# Nanobody interface with the CTP/GMP synthase operon protein

A loop methionine, flanked by a hydrophobic strand and a helix bearing acidic side chains, marks this site on the CTP/GMP synthase operon protein from Halobacteria. The binder is a nanobody (VHH).

Target sequence: MSMDAIVAGPDEDDIGEALEAAGADVARVTGVLSRPTLEEAGVLEAELYVLTDVSEATTIPIVCDLNDEIRTVVYARETIPDFIKGQLDLAVDPQLMDAAVVADELTS

Starting binder: QLQLVESGGGLVQAGGSLRLSCTASGSVSVMGWFRQGPGKEREFVAVIGSARGITYYVDSVKGRFTISRDNAKNTLYLQMNSLKSEDTAVYYCAAFDFRRGNYDYWGKGTRVTVSS

The two are predicted to dock like this:
Amino acid sequence: MSMDAIVAGPDEDDIGEALEAAGADVARVTGVLSRPTLEEAGVLEAELYVLTDVSEATTIPIVCDLNDEIRTVVYARETIPDFIKGQLDLAVDPQLMDAAVVADELTS
Amino acid sequence: QLQLVESGGGLVQAGGSLRLSCTASGSVSVMGWFRQGPGKEREFVAVIGSARGITYYVDSVKGRFTISRDNAKNTLYLQMNSLKSEDTAVYYCAAFDFRRGNYDYWGKGTRVTVSS
């Protein structure tokens, strides 16, 4: 049984690839992130939402409103805005931890 | 307060081997090893996950160092083979805090000296 995950933003630090290697089904969303694009990616039923582009931090409250069971993660190098910190399950800077190790912890 | 205690450091000749240990006072998720050589900044060496034991190493130690853990004993290991003089450093055990996104827990370190 595989985990359904959404990776929102560019995958330059390979978190999407690492999640796939760990057995997750990954829907990748790039470009302008909106409620319709998140729903088309499966946000209503996904188990994991991983944001790689902190400029789209407002999607965190949107995702939590749409799916109150979802785990929310930021995997990004930029400083995380204060307003989403209470809604994140994990926040990891790629410089501090490799994607393979993070994906293992997320799919376990 | 989580405590990490390293042991196993010492003096060893180049080409030799040494095994470091780190005992945690409680359960931890992701643990790793860092080192600080003379006059250098602390650098990442290796990390291991808690669940499936996924590992990652800095390039300079790949094939020579092996990180492992014994979750029943809350103990982290670093097997260091084929040691080189550039491996001389104080080696630190660290544990990652995923809520804060950082290595917030550190041991005091154990010194490794590799002689030529």

Every structure and every effect on binding here comes from a computational model, not a measurement. Residues are numbered sequentially along each chain, without an antibody numbering scheme. Each trial mutates the best design so far, called the parent.

## The helix end and the hydrophobic patch

Trial 1 makes A51Y, where the binder's alanine only grazes target Asp104, Glu105 and Ser108. Our model estimates that binding is about unchanged, and the parent stays. The tyrosine rests against target Asp104, Thr107 and Ser108, while binder Arg52 gains a hydrogen bond to the backbone of target Ala22. These added contacts bring no evident benefit.

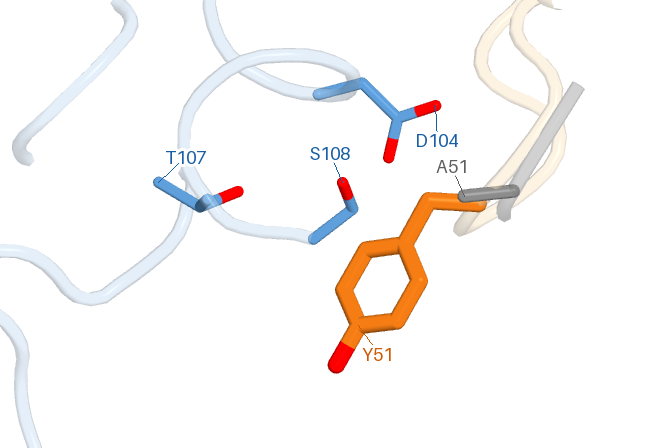
A51Y near target Asp104, Thr107 and Ser108, with the old side chain gray, the new one orange and target residues blue. Only one of the repeated predictions is pictured each time, with dashes for its possible hydrogen bonds; a bond that most other predictions lack is treated as absent in the text.

Trial 2 makes F98L, replacing a binder ring that lies against target Leu90, Val92, Met97 and Glu105. When it enters the parent, predicted binding declines, so it is dropped. The model cannot place this variant reliably. Leucine is also hydrophobic, but may be too small to span the patch.

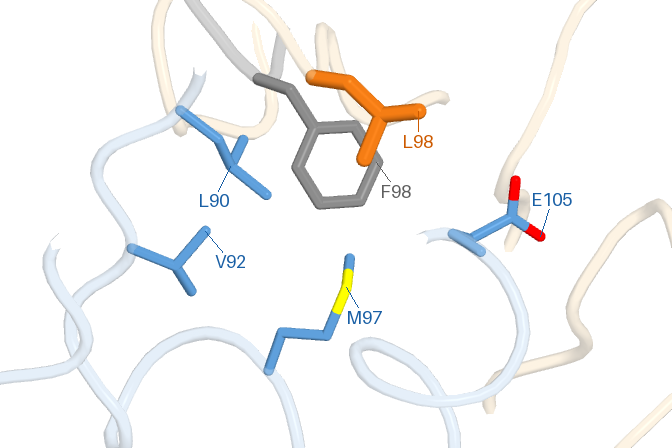
F98L with target Leu90, Val92, Met97 and Glu105.

Trial 3 makes Y103F. Binder Tyr103 touches target Leu96 and Met97 and hydrogen-bonds to the Leu96 backbone. The mutant is predicted to be a far weaker binder than the parent and is discarded. Its pose is uncertain. Only the hydroxyl is removed, which suggests that this group helps seat the ring in this parent.

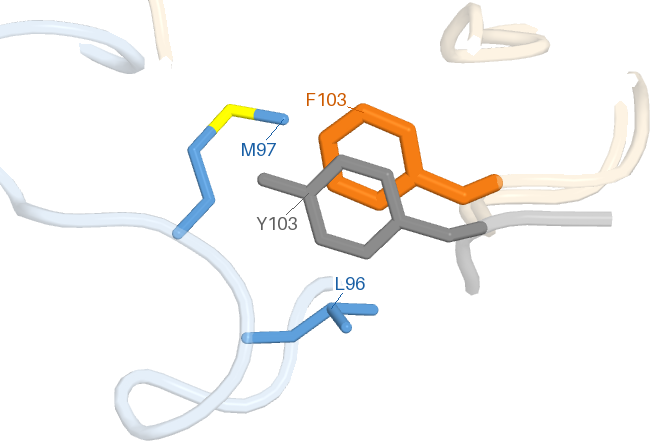
Y103F with target Leu96 and Met97.

## The acidic loop and the helix face

Trial 4 makes Y56K, where the binder's tyrosine leans on target Asp98. The model classes the mutation as strongly affinity-enhancing, and the variant becomes the parent. Lys56 keeps the contact and adds a salt bridge to Asp98, so charge pairing is the likely reason. Binder Tyr103 loses its hydrogen bond to target Leu96, so that bond appears dispensable here.

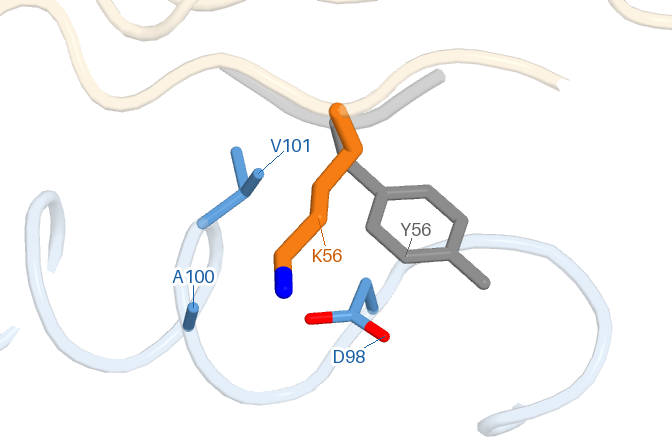
Y56K with target Asp98, Ala100 and Val101.

Trial 5 combines R52P and I54L. Binder Arg52 holds target Asp104 through a salt bridge and hydrogen bonds, and also bonds to Thr107; binder Ile54 covers target Ala100, Val101 and Asp104. The pair is flagged for a possible large affinity loss and is not kept. No dependable pose emerges. Proline has neither a positive charge nor a backbone NH to donate, a plausible cause, although the leucine's share is unknown.

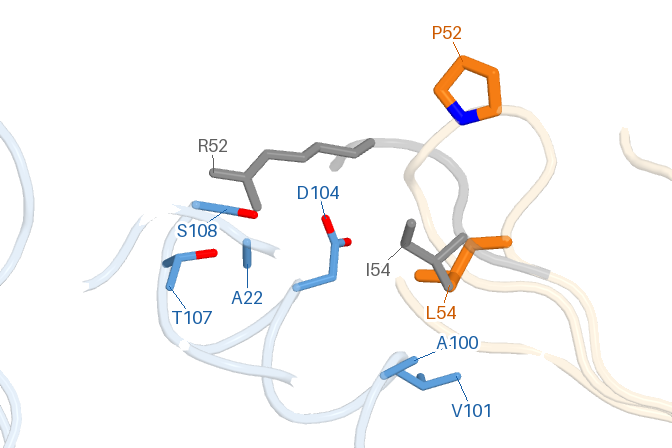
R52P and I54L with target residues including Ala100, Val101, Asp104 and Thr107.

Trial 6 pairs I54Y, at the same helix contact, with N102E, where the binder's asparagine just brushes target Leu96. Predicted binding is greatly diminished, and the parent stands. Tyr54 reaches target Ala100 and Asp104 but loses Val101, while Glu102 remains marginal. The ring may fit the helix poorly, or the added negative charge may be unwelcome near an acidic site.

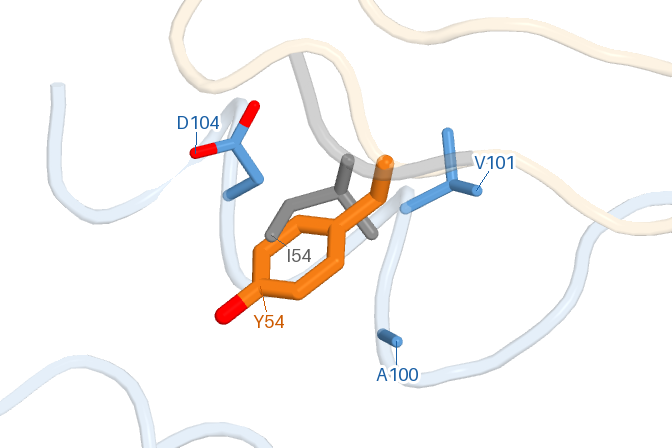
I54Y with target Ala100, Val101 and Asp104.

Trial 7 makes V30T and I54V. Binder Val30 touches target Met97, Val101 and Glu105, and binder Ile54 sits on the helix as before. Our model estimates that the pair boosts binding, and both mutations carry forward. Val54 keeps the isoleucine's partners with a smaller branched side chain, Thr30 retains only target Met97, and binder Ser50 loses its hydrogen bonds to target Glu105. The contacts do not explain the gain, and neither mutation can be credited alone.

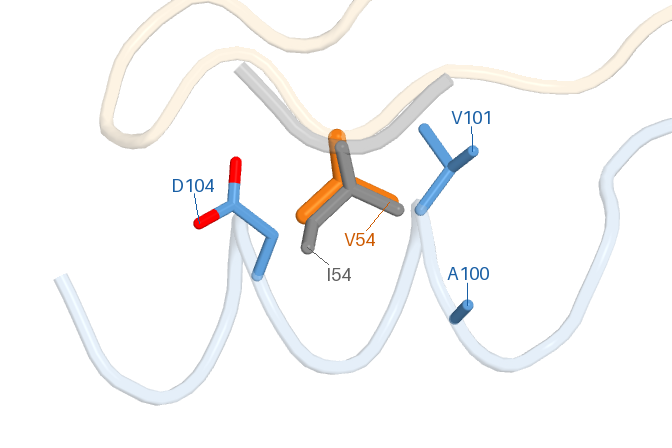
I54V with target Ala100, Val101 and Asp104.

## The strand and the methionine loop

Trial 8 makes R100H, where the binder's arginine scarcely reaches target Ala91. With this mutation in the parent, predicted binding holds steady, and the arginine is retained. Histidine is just as peripheral, which probably explains why a change of size and charge matters so little.

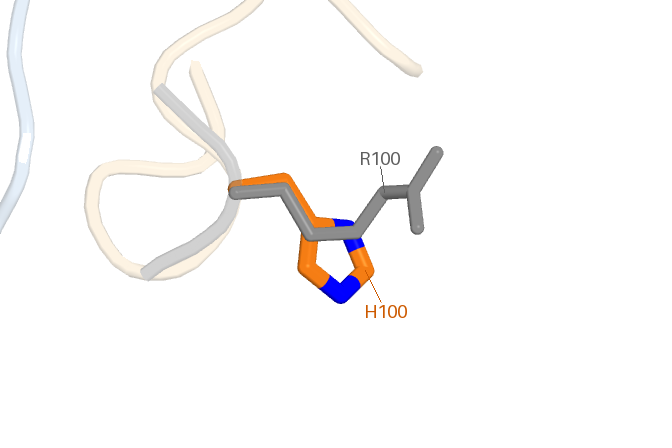
R100H, with no target residue close enough to be drawn.

Trial 9 combines V28T with F98L. Binder Val28 has no consistent target contact, while binder Phe98 now lies against target Leu90, Val92 and Glu105. The double mutant is expected to bind far more weakly than the parent and is dropped. Thr28 stays off the interface, and Leu98 keeps only target Leu90. Binder Val47 and Tyr103 lose target Met97, although binder Thr30 and Ser50 gain hydrogen bonds to target Glu105. Given trial 2, reduced hydrophobic coverage at position 98 is the likelier cause.

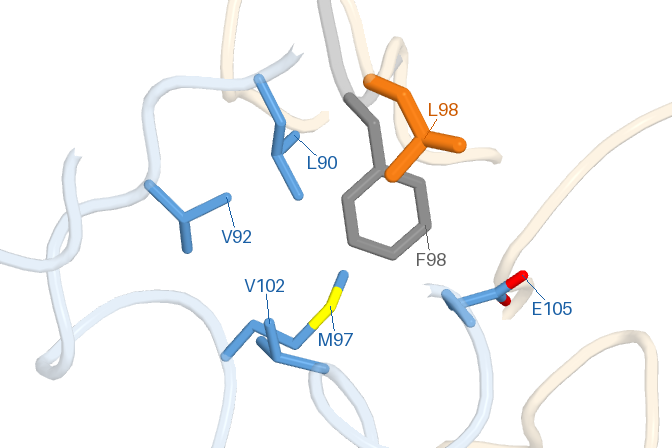
F98L with target Leu90, Val92, Met97, Val102 and Glu105.

Trial 10 makes S29N and F96L. Binder Ser29 skims target Glu105, and binder Phe96 sits over target Val92 and Met97. The computed classification is strongly affinity-reducing, so neither is adopted. The model finds no trustworthy placement. Removing a ring from the hydrophobic patch could account for this, but the asparagine cannot be ruled out.

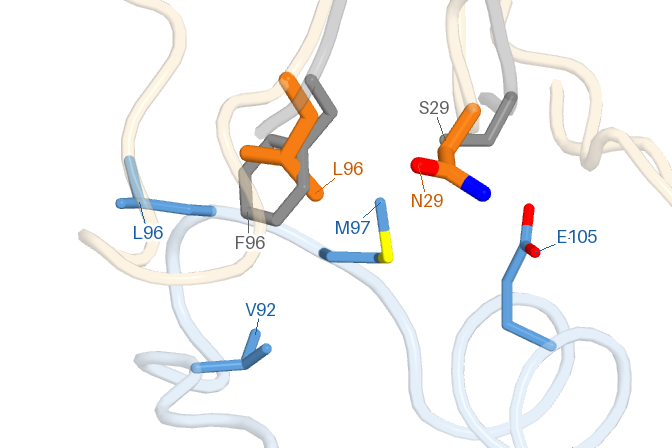
S29N and F96L with target Val92, Leu96, Met97 and Glu105.

## Across the helix and strand

Trial 11 makes G49Y, at a binder glycine in faint contact with target Val101 and Asp104. The model flags a possible large loss of affinity, and the glycine stays. With the pose unresolved, new contacts are unknown. There may simply be no room for a ring, or the binder's backbone may need glycine's flexibility.

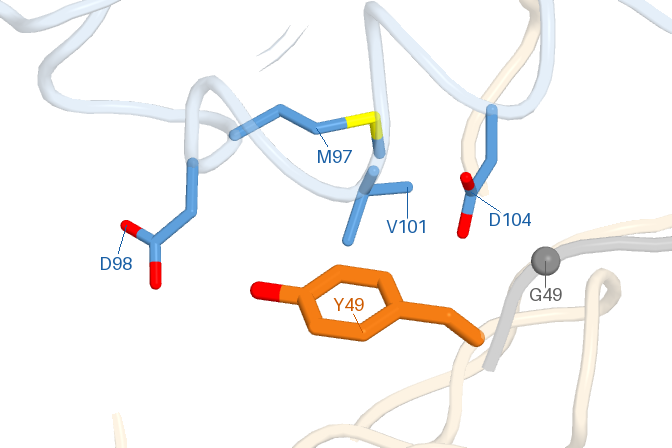
G49Y with target Met97, Asp98, Val101 and Asp104.

Trial 12 pairs T30D with F98Y. Binder Thr30 touches target Met97, and binder Phe98 spans target Leu90, Val92 and Glu105. Modelled binding is sharply diminished, and the parent is unchanged. The variant has no reliable pose. Aspartate would put a negative charge beside the target's methionine and near its Glu105, and tyrosine adds a hydroxyl to a largely hydrophobic contact. This trial alone cannot separate the two.

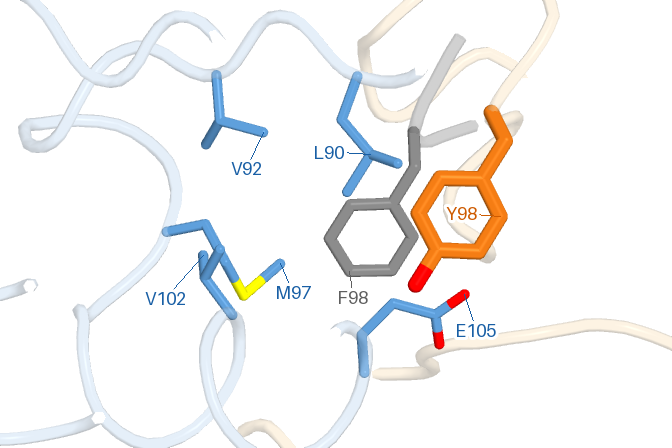
F98Y laid onto the parent's pose, with target Leu90, Val92, Met97, Val102 and Glu105.

Trial 13 makes R52K and G101L. Binder Arg52 still engages target Asp104 and Thr107, and binder Gly101 lightly touches target Ala91 and Leu96. Our model estimates that binding falls steeply, and both are discarded. The complex is too uncertain to read. Lysine keeps the charge but may not reproduce arginine's hydrogen bonds, which would agree with trial 5; leucine could equally crowd the strand.

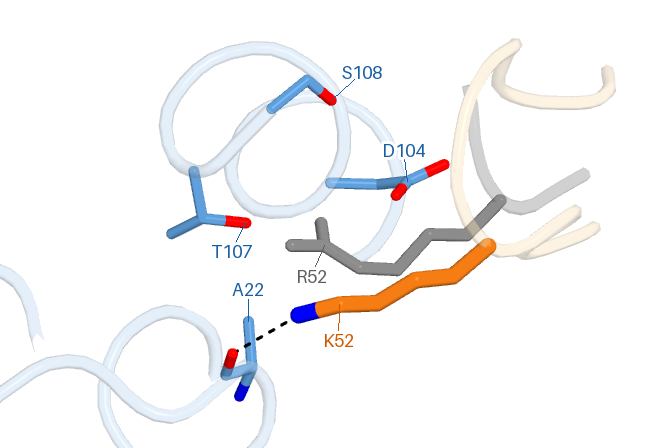
R52K with target Ala22, Asp104, Thr107 and Ser108.

Trial 14 makes F98Y alone, at the binder ring covering target Leu90, Val92 and Glu105. When it is introduced, predicted binding improves, and this variant becomes the parent. Tyr98 keeps those contacts and forms a backbone-to-backbone hydrogen bond with target Ala91. Binder Ser50 regains a hydrogen bond to target Glu105, and binder Ala51 settles against target Ser108. The Ala91 bond does not use the hydroxyl, so the benefit may come from a small shift in seating. The result also points to T30D as the liability in trial 12.

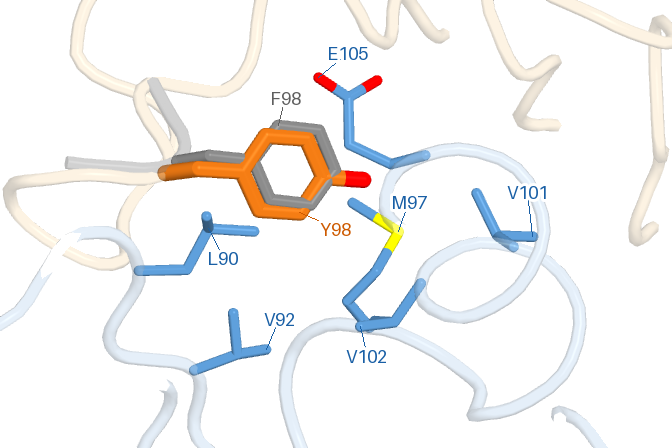
F98Y with target residues including Leu90, Val92, Met97 and Glu105.

Trial 15 makes Y98L, replacing the tyrosine that contacts target Leu90, Ala91, Val92 and Glu105. This binder is predicted to be far weaker than the parent and is set aside. Leu98 touches only target Leu90, and the Ala91 bond disappears. New hydrogen bonds from binder Thr30 and Ser50 to target Glu105 apparently cannot compensate. As in trials 2 and 9, the position seems to need the breadth of an aromatic ring.

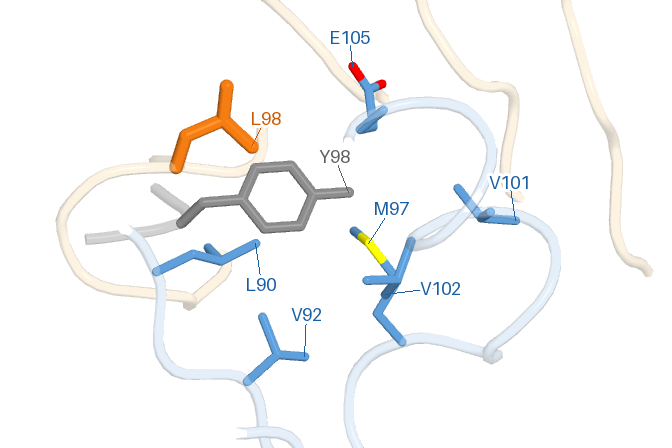
Y98L with target residues including Leu90, Val92, Met97 and Glu105.

Trial 16 makes A51N, where the binder's alanine now rests on target Ser108. Predicted binding is roughly preserved, and the alanine stays. Asn51 keeps that contact, touches target Asp104 and hydrogen-bonds to it through its own backbone, while binder Thr30 picks up target Val101. As with tyrosine in trial 1, the position appears tolerant, with little to gain from extra contact.

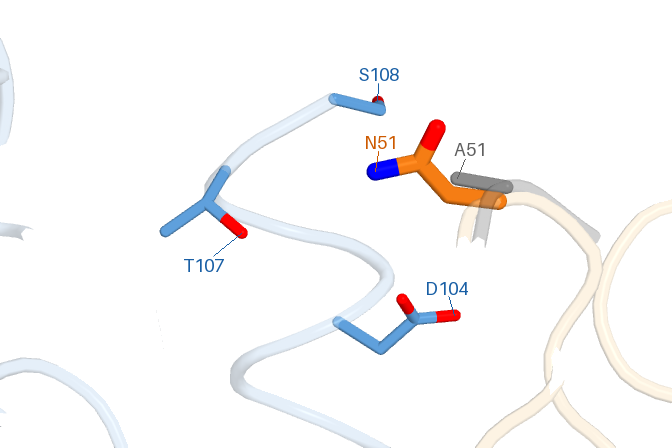
A51N with target Asp104, Thr107 and Ser108.

## The whole interface

The best design overall comes from trial 14. It carries V30T, I54V, Y56K and F98Y and is predicted to bind far better than the starting binder.

Final binder: QLQLVESGGGLVQAGGSLRLSCTASGSVSTMGWFRQGPGKEREFVAVIGSARGVTKYVDSVKGRFTISRDNAKNTLYLQMNSLKSEDTAVYYCAAFDYRRGNYDYWGKGTRVTVSS

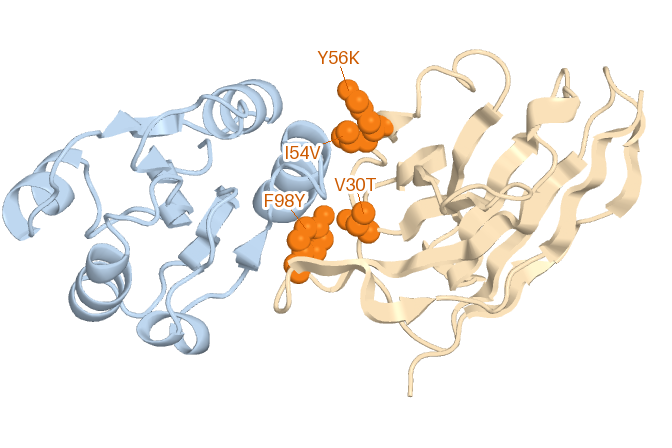
The final complex, with the target pale blue, the binder pale orange and side chains that differ from the start as orange spheres.

The predictions favor aromatic side chains over the target's hydrophobic patch of Leu90, Val92 and Met97. At binder position 98, tyrosine does better than phenylalanine, and leucine does worse than either. Binder Phe96 and Tyr103 complete the cover, though Phe96 is changed only in a double mutant and Tyr103 only in the starting design.

Against the acidic residues, the predictions favor positive partners: binder Lys56 for target Asp98 and, on less direct evidence, binder Arg52 for target Asp104. The compact, branched pair Thr30 and Val54 suits the target's methionine and helix face, while binder positions 51 and 100 tolerate the substitutions tried.

The models argue against leucine at binder position 98, a bulky residue at 49 and, by inference, an acid at 30. Replacing Arg52 or enlarging binder positions 54 and 101 also looks risky, although that evidence comes from paired mutations.